Design review of a minibinder against a DUF1795 protein

The target was a DUF1795 domain-containing protein from Enterobacteriaceae. Its binding site spanned a face of beta strands, an adjoining helix and several loops, and mixed hydrophobic side chains with small polar and basic ones.

Target sequence: MTKNTRLNFSEGSIAMPEGFSDHTVNMLVLGGPENSLINLSITRAQLKPGETLSGYVDQQLKILKQRLKEHRVLKRETARLGSGEQAIEGEQIAATHKQGGIVWQYQAAFQVNVDGLVLIFTLTSKQKPDAGQIQSWSDWLSSFVTRDI

The starting design was a 75-residue minibinder: SRMEEEMNKLLEKYKDDPEKVEELKELKELFAENDFDIEVEIKDGKIIINGYGPPDKKWLLASLVSVLRSVLMRQ

Here is the predicted structure of the unmutated complex.
Amino acid sequence: MTKNTRLNFSEGSIAMPEGFSDHTVNMLVLGGPENSLINLSITRAQLKPGETLSGYVDQQLKILKQRLKEHRVLKRETARLGSGEQAIEGEQIAATHKQGGIVWQYQAAFQVNVDGLVLIFTLTSKQKPDAGQIQSWSDWLSSFVTRDI
Amino acid sequence: SRMEEEMNKLLEKYKDDPEKVEELKELKELFAENDFDIEVEIKDGKIIINGYGPPDKKWLLASLVSVLRSVLMRQ
């Protein structure tokens, strides 16, 4: 029998049926529709056996450069998810590409368990994020807390 | 396909906005080229987008879904 795995919501949890995977996407927007300069999202990915986070990011960047028009990596750096001793180190990419105009994206990836589950946090804007918005992004990442010990 | 139906609905909805039409056409092509599927729900000012695709393209999927949301949120 499978382990007792649960899908969690803000309102509670429900048993995860066997063979199903959680493809939940969380979408956050800054301001209302009139001031929708930045959106934030969280997506899930899975490392292959033996794959490092750095190798995963390398492969994903190759795919982005193949598929996105005029994709340019502005910076690749270490990033942190959460705070204190329990913070998780990962990698952040600041990049642009063309999609009707310049699109600015910050994407930060973190391996959050020993089984290779990766959380990918994405900031998207049609304008270059300013220092305050980048600080808010960093603050958001630092607010991460695991549900269990 | 579901993706093509969803994108065609968006193209019709925004047909009088040339900038959005161009962006949506480019996204539709990218979704098709990469075997991505999407679901879009716009209700009471809320935009819910679910994306699905090959396991090895999750970063690209995340990027493109976020771009689609940005296009739809823009006034």

All structures and outcomes here were computed, and none was measured experimentally.

At the start, the binder's third helix lay along the target's strands, with W59 among target Y56, V57, L64, I93, A109 and I120. Its second helix reached target R67, K69, Q99 and K126. Each mutant was made from the working design, the best so far, and compared with it.

V67T, in the third helix, appeared in the predictions to compromise binding. The valine had packed against target Q99. Threonine is similar in shape but more polar, and because the mutant could not be placed reliably, no contact explained the loss. The edit was dropped.

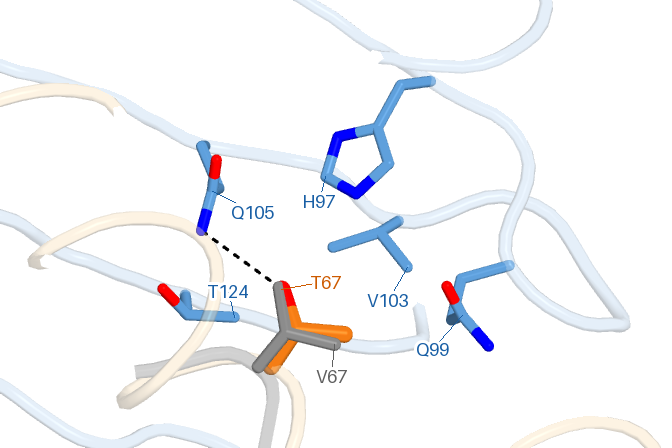
V67T near target H97, Q99 and V103, with the old side chain gray, the new one orange and target residues blue, as in all close-ups. Dashes in these pictures mark polar contacts in a single prediction; the text follows the consensus of the predictions, so the two can differ.

Our calculations indicated that D56N was neutral toward complex formation. This loop residue, just before the third helix, hydrogen-bonded to target Q60 through its backbone in both versions, which probably made its charge unimportant. Aspartate stayed.

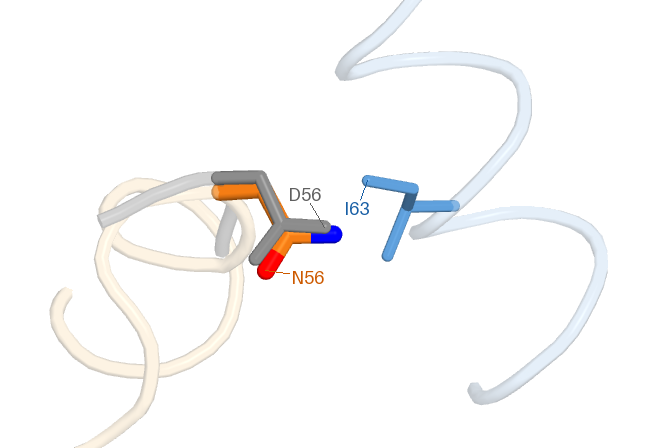
D56N beside target I63.

Versus the working design, the I48T mutant was predicted to be the stronger binder. Neither residue at this second-strand position kept a steady contact with the target. Elsewhere, binder S66 traded its hydrogen bond to target S41 for bonds to N39 and T124, but the contacts gave no direct reason for the gain. I48T was carried forward.

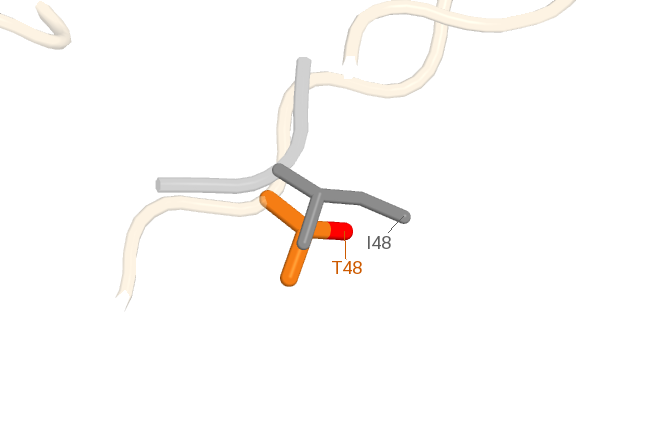
I48T, with no target residue close enough to draw.

When E23D was modeled, the complex was destabilized. The glutamate, in the second helix, had packed on target Q99 and formed a salt bridge with K126. The shorter aspartate kept only the backbone hydrogen bond to Q99, and binder S66 returned to target S41. The lost reach may have mattered in this setting, and the edit was dropped.

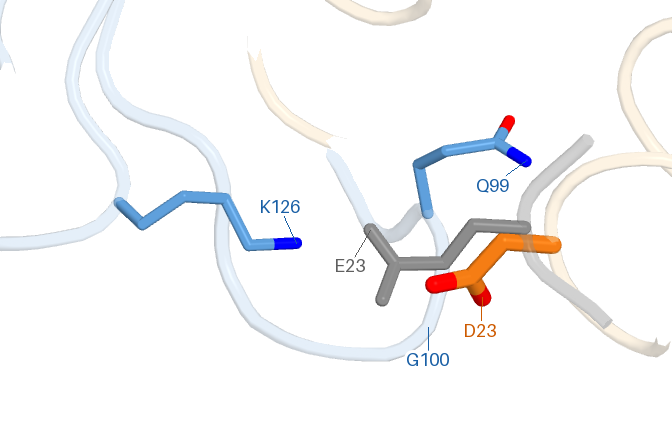
E23D with target Q99, G100 and K126.

Carrying R69L, the design was predicted to bind more weakly. The arginine, late in the third helix, had packed on target N39. Leucine packed on both M27 and N39, but it has no polar group to offer the asparagine, which may have offset the added packing. Binder S66 again shifted to target S41. Arginine was retained.

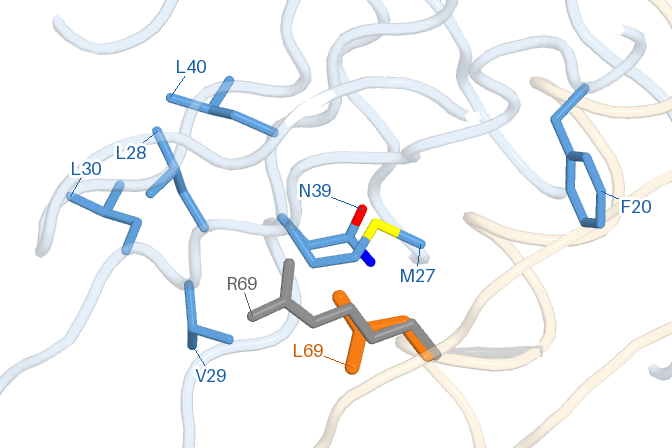
R69L near target M27, V29 and N39.

Following S63Y, predicted binding was far weaker. The serine, on the contact face of the third helix, had hydrogen-bonded to target Q105 through both side chain and backbone. No trustworthy pose emerged for the mutant, though a tyrosine ring was plausibly too large for this space. The edit was rejected.

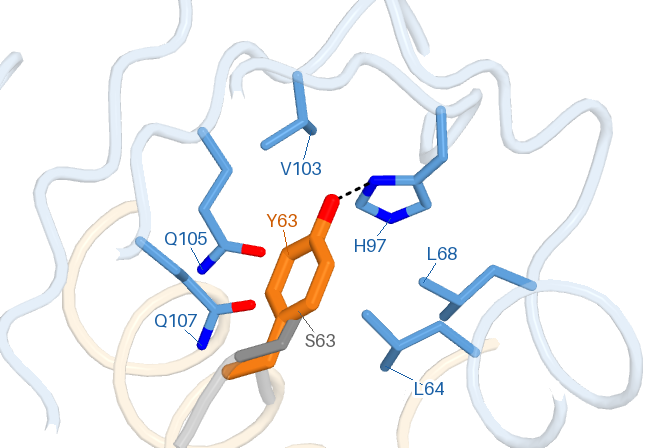
S63Y among target L64, L68, H97, Q105 and Q107.

R69H appeared in the predictions to boost binding. Like leucine, histidine packed on target M27 as well as N39, but it also hydrogen-bonded to N39. Binder S66 shifted to target S41 with both replacements, so the likelier advantage was a ring that could pack and bond at once. R69H entered the working design.

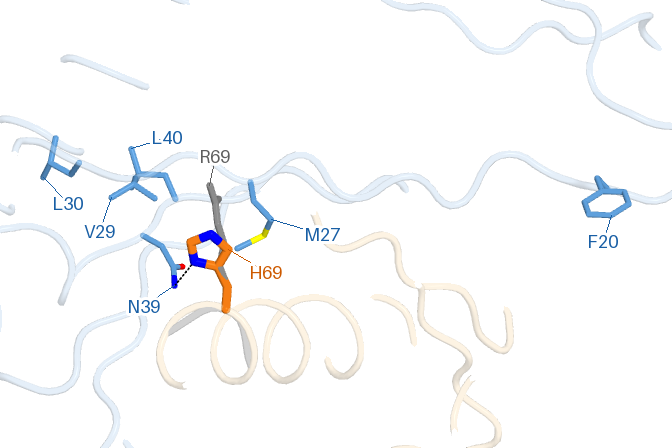
R69H near target M27, V29 and N39.

Our calculations indicated that E26R/L27V/L30Y, all in the second helix, strongly disfavored complex formation. R26 packed on target Q99 but gave up the salt bridge to K69, placing a positive charge near that lysine. V27 only grazed Q99, where leucine had packed. Y30 gained packing on target L68 and Q99 and a hydrogen bond to the K69 backbone. The charge reversal was a plausible cause, but no edit was isolated, and none was kept.

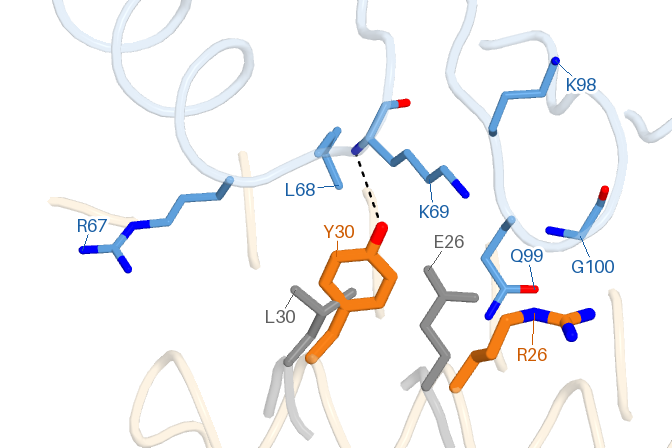
L30Y and E26R near target R67, L68, K69 and Q99.

V67T, tried on the updated working design, was predicted to give the weaker binder. This time threonine was seen packing on target Q99 as valine had, but with no hydrogen bond to the target. An unpaired hydroxyl could explain the penalty. Valine stayed.

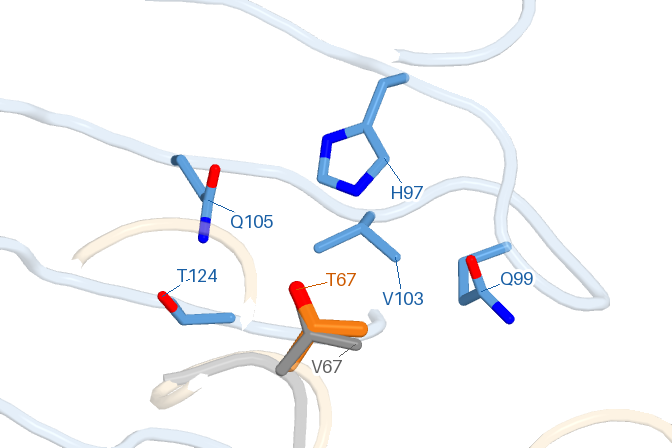
V67T with target H97, Q99 and V103.

When V65L was modeled, the complex became less stable. The valine, in the third helix, had only brushed target V25. Leucine brushed M27 too without packing firmly, and binder H69 lost its hydrogen bond to target N39. The longer side chain may have disturbed that neighbor, and it was not kept.

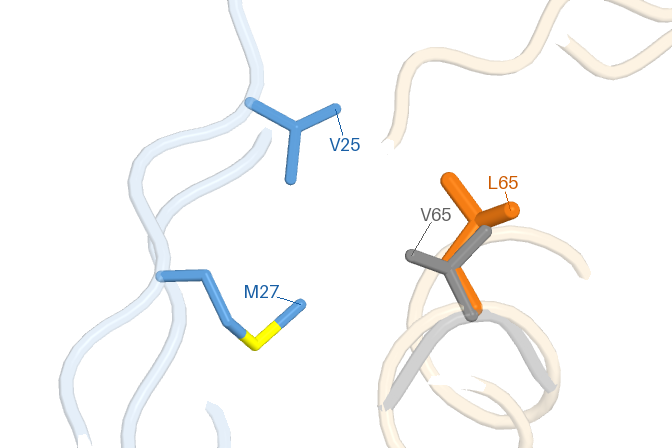
V65L beside target V25 and M27.

Carrying G51S/K58G/S66Y, the design was expected to bind far more weakly. G51, in the second strand, had lain close to target H23, T24 and V25. K58 had packed on target A45 and bonded to the R44 backbone, while S66 had bonded to N39 and S41. The mutant had no dependable pose. Crowding by tyrosine or a helix loosened by glycine was conceivable, but the effects could not be separated. All three edits were dropped.

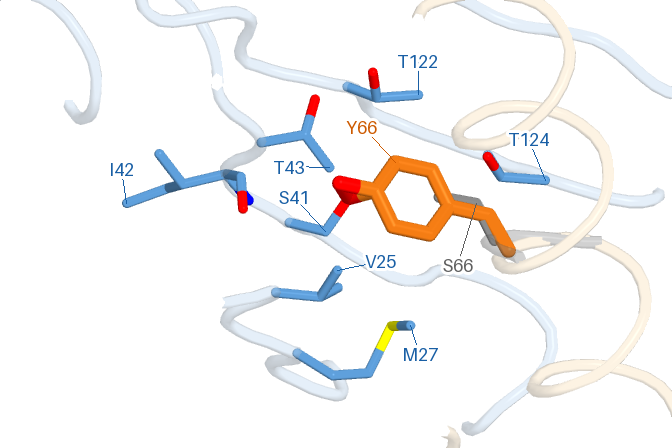
S66Y near target M27, S41, T43, T122 and T124.

Following S66G, predicted binding was stronger. Glycine gave up the hydrogen bond to target S41 but kept the backbone bond to N39. Binder K58 gained packing on target T43, V67 gained packing on V103, and S70 bonded to N39. Removing the side chain probably let the helix settle closer to the strands, outweighing glycine's usual cost in a helix. S66G was carried forward.

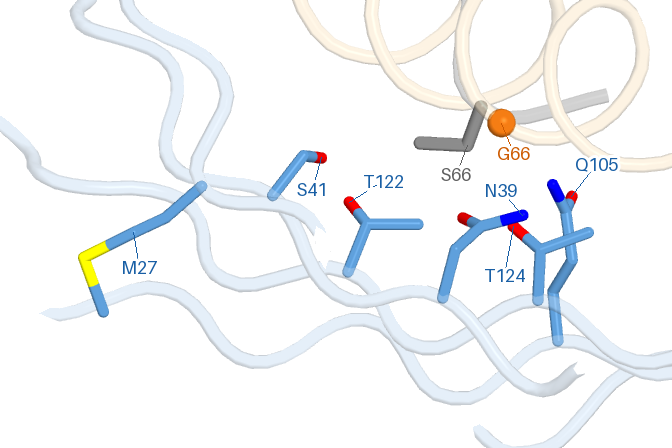
S66G facing target N39, S41, T122 and T124.

N34D appeared to be neutral for predicted binding. In the second helix, the asparagine's hydrogen bond and packing with target R67 gave way to a salt bridge, and binder E33 formed another with the same arginine. Such charge pairs may only have repaid the cost of displacing water. Asparagine stayed.

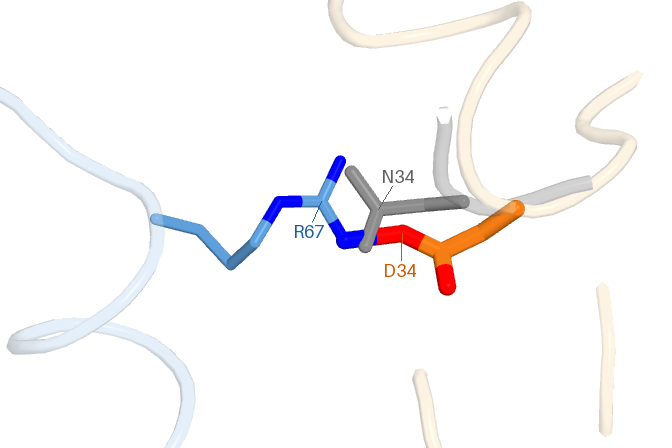
N34D beside target R67.

Our calculations indicated that E23D, now in the design containing H69 and G66, was neutral toward complex formation. Aspartate lost the salt bridge to target K126 and the backbone bond to Q99, and made only glancing contact with Q99 and G100. Its earlier penalty therefore seemed to depend on the rest of the design. It was not adopted.

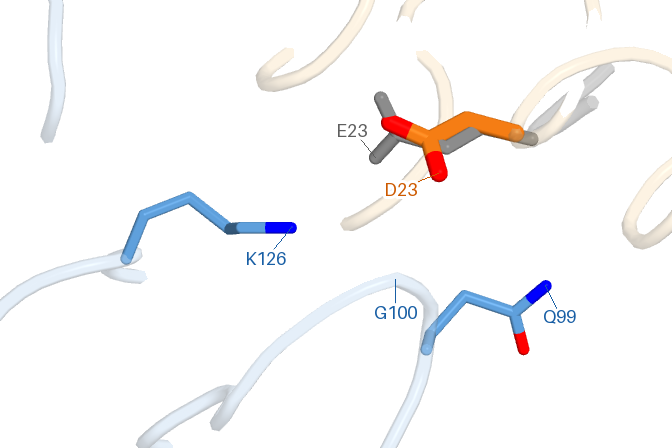
E23D near target Q99, G100 and K126.

The L30D mutant was predicted to be about as good a binder as the working design. The leucine, in the second helix, had only skimmed target R67. Aspartate hydrogen-bonded to target Q99, but binder E26 lost its own bond to that residue, so one interaction apparently replaced another. Leucine was retained.

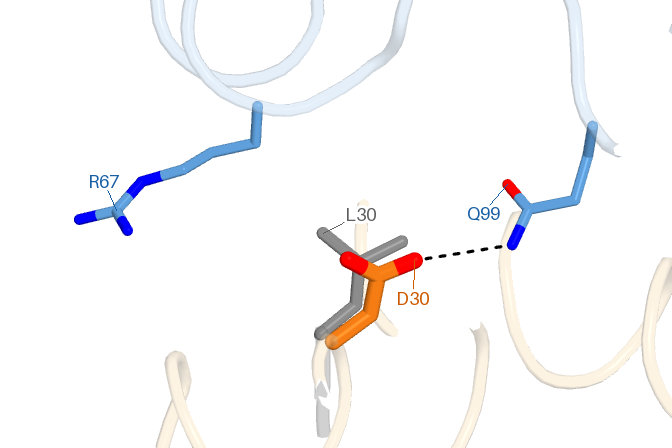
L30D with target R67 and Q99.

When E23A was modeled, the complex was essentially unaffected. Alanine lost the glutamate's contacts with target G100 and K126 and hardly reached Q99. This suggested that neither the salt bridge nor the negative charge was needed at this stage. The working design was unchanged.

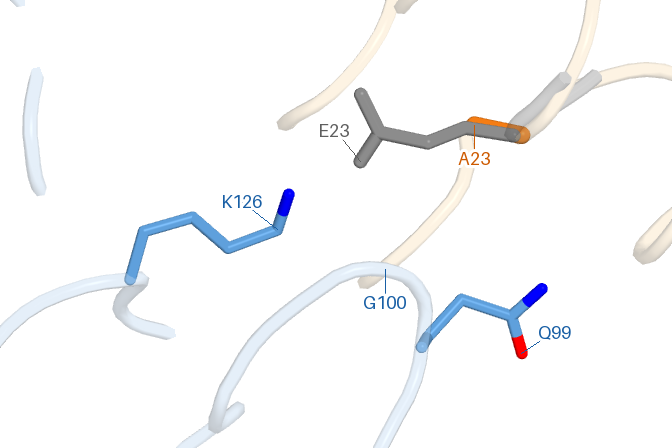
E23A near target Q99, G100 and K126.

Carrying L11I/E23D/V67T, the design was predicted to bind more strongly. Position 11, in the first helix, had no lasting target contact before or after. D23 lacked the salt bridge to target K126 but packed on Q99 and hydrogen-bonded to Q99 and the G100 backbone. T67 lost packing on target V103, stayed against Q99 and now hydrogen-bonded to H97. A partner for that hydroxyl might explain the contrast with V67T alone. However, neither E23D nor V67T had helped singly and L11I was never isolated, so the gain belonged to the set. All three were carried forward.

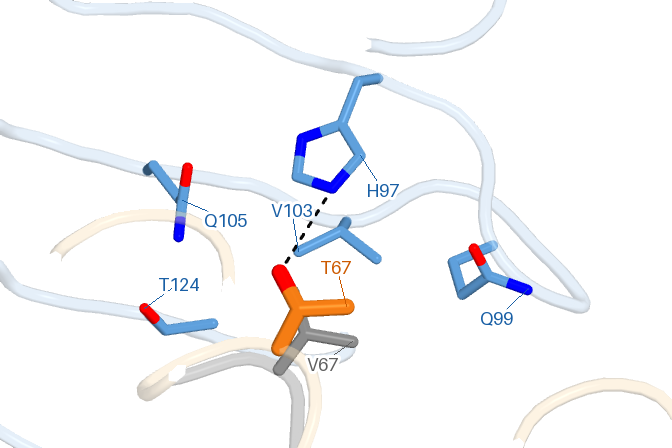
V67T facing target H97, Q99 and V103.

Following D23L/A62Q/G66F, predicted binding fell sharply. Leucine removed the side chain that had bonded to target Q99 and G100. The other edits added bulk where binder A62 had packed on target T43 and G66 had bonded to N39. The mutant's placement was too uncertain to read contacts from. Crowding against the strands was a reasonable inference, though no single edit could be blamed, and the set was rejected.

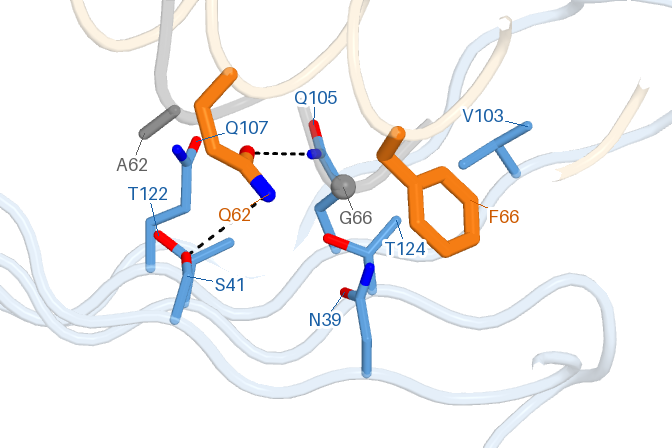
A62Q and G66F near target N39, S41, Q105, Q107 and T122.

A62V appeared in the predictions to compromise binding. Valine added packing on target V25 to the alanine's contact with T43, but binder W59 lost a hydrogen bond to target Q107, K58 lost packing on A45, and M73 lost packing on P33. Even this modest extra bulk may have displaced the helix. Alanine stayed.

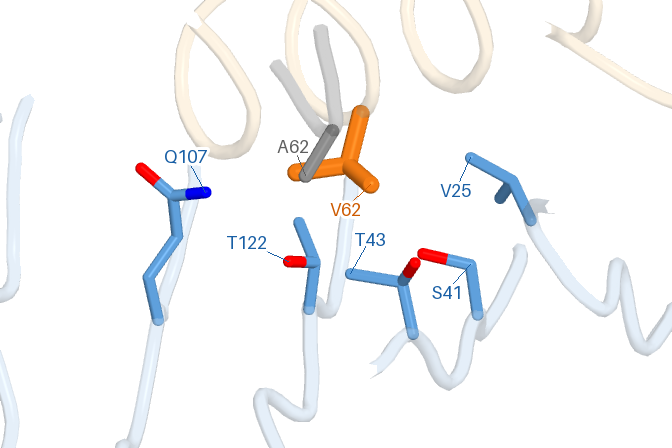
A62V with target V25, T43 and Q107.

The best design overall carried L11I/E23D/I48T/S66G/V67T/R69H. It had a confidently modeled interface and was predicted to bind far better than the start.

Final sequence: SRMEEEMNKLIEKYKDDPEKVEDLKELKELFAENDFDIEVEIKDGKITINGYGPPDKKWLLASLVGTLHSVLMRQ

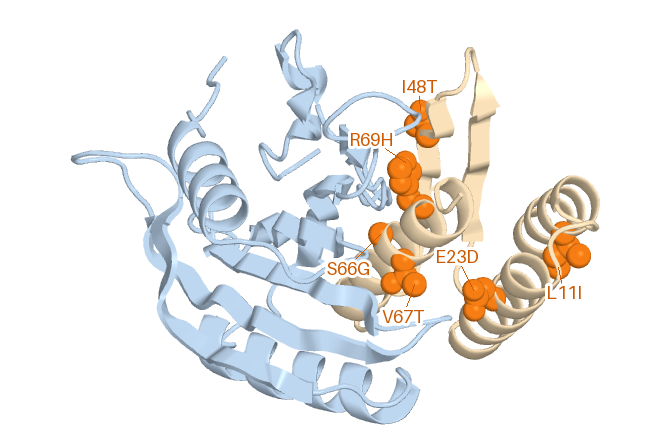
The final complex, with the target pale blue, the binder pale orange and side chains that differ from the start as orange spheres.

The predictions favored a third helix lying close against the target's strands. Its apparent anchors, never edited, were binder W59 in the hydrophobic pocket and L60 against target I63, L64, R67 and L68. Along the contact face, small residues did best: alanine at binder position 62 against target T43, serine at 63 bonding to Q105 and Q107, and glycine at 66 by N39. Valine was preferred to leucine at 65. Position 69 favored histidine, which both packed on target M27 and bonded to N39. Threonine at 67 was favored only alongside I11 and D23, when it reached target H97, and T48 helped without an evident contact.

In the second helix, the predictions supported keeping E26 opposite target K69 and L27 against Q99, although these were changed only as part of a group. Positions 30 and 34 accepted aspartate without benefit, and the tolerance of position 23 depended on the rest of the design. Above all, the predictions argued against added bulk at binder positions 62, 63 and 66, and against counting on an extra contact that came at the expense of its neighbors.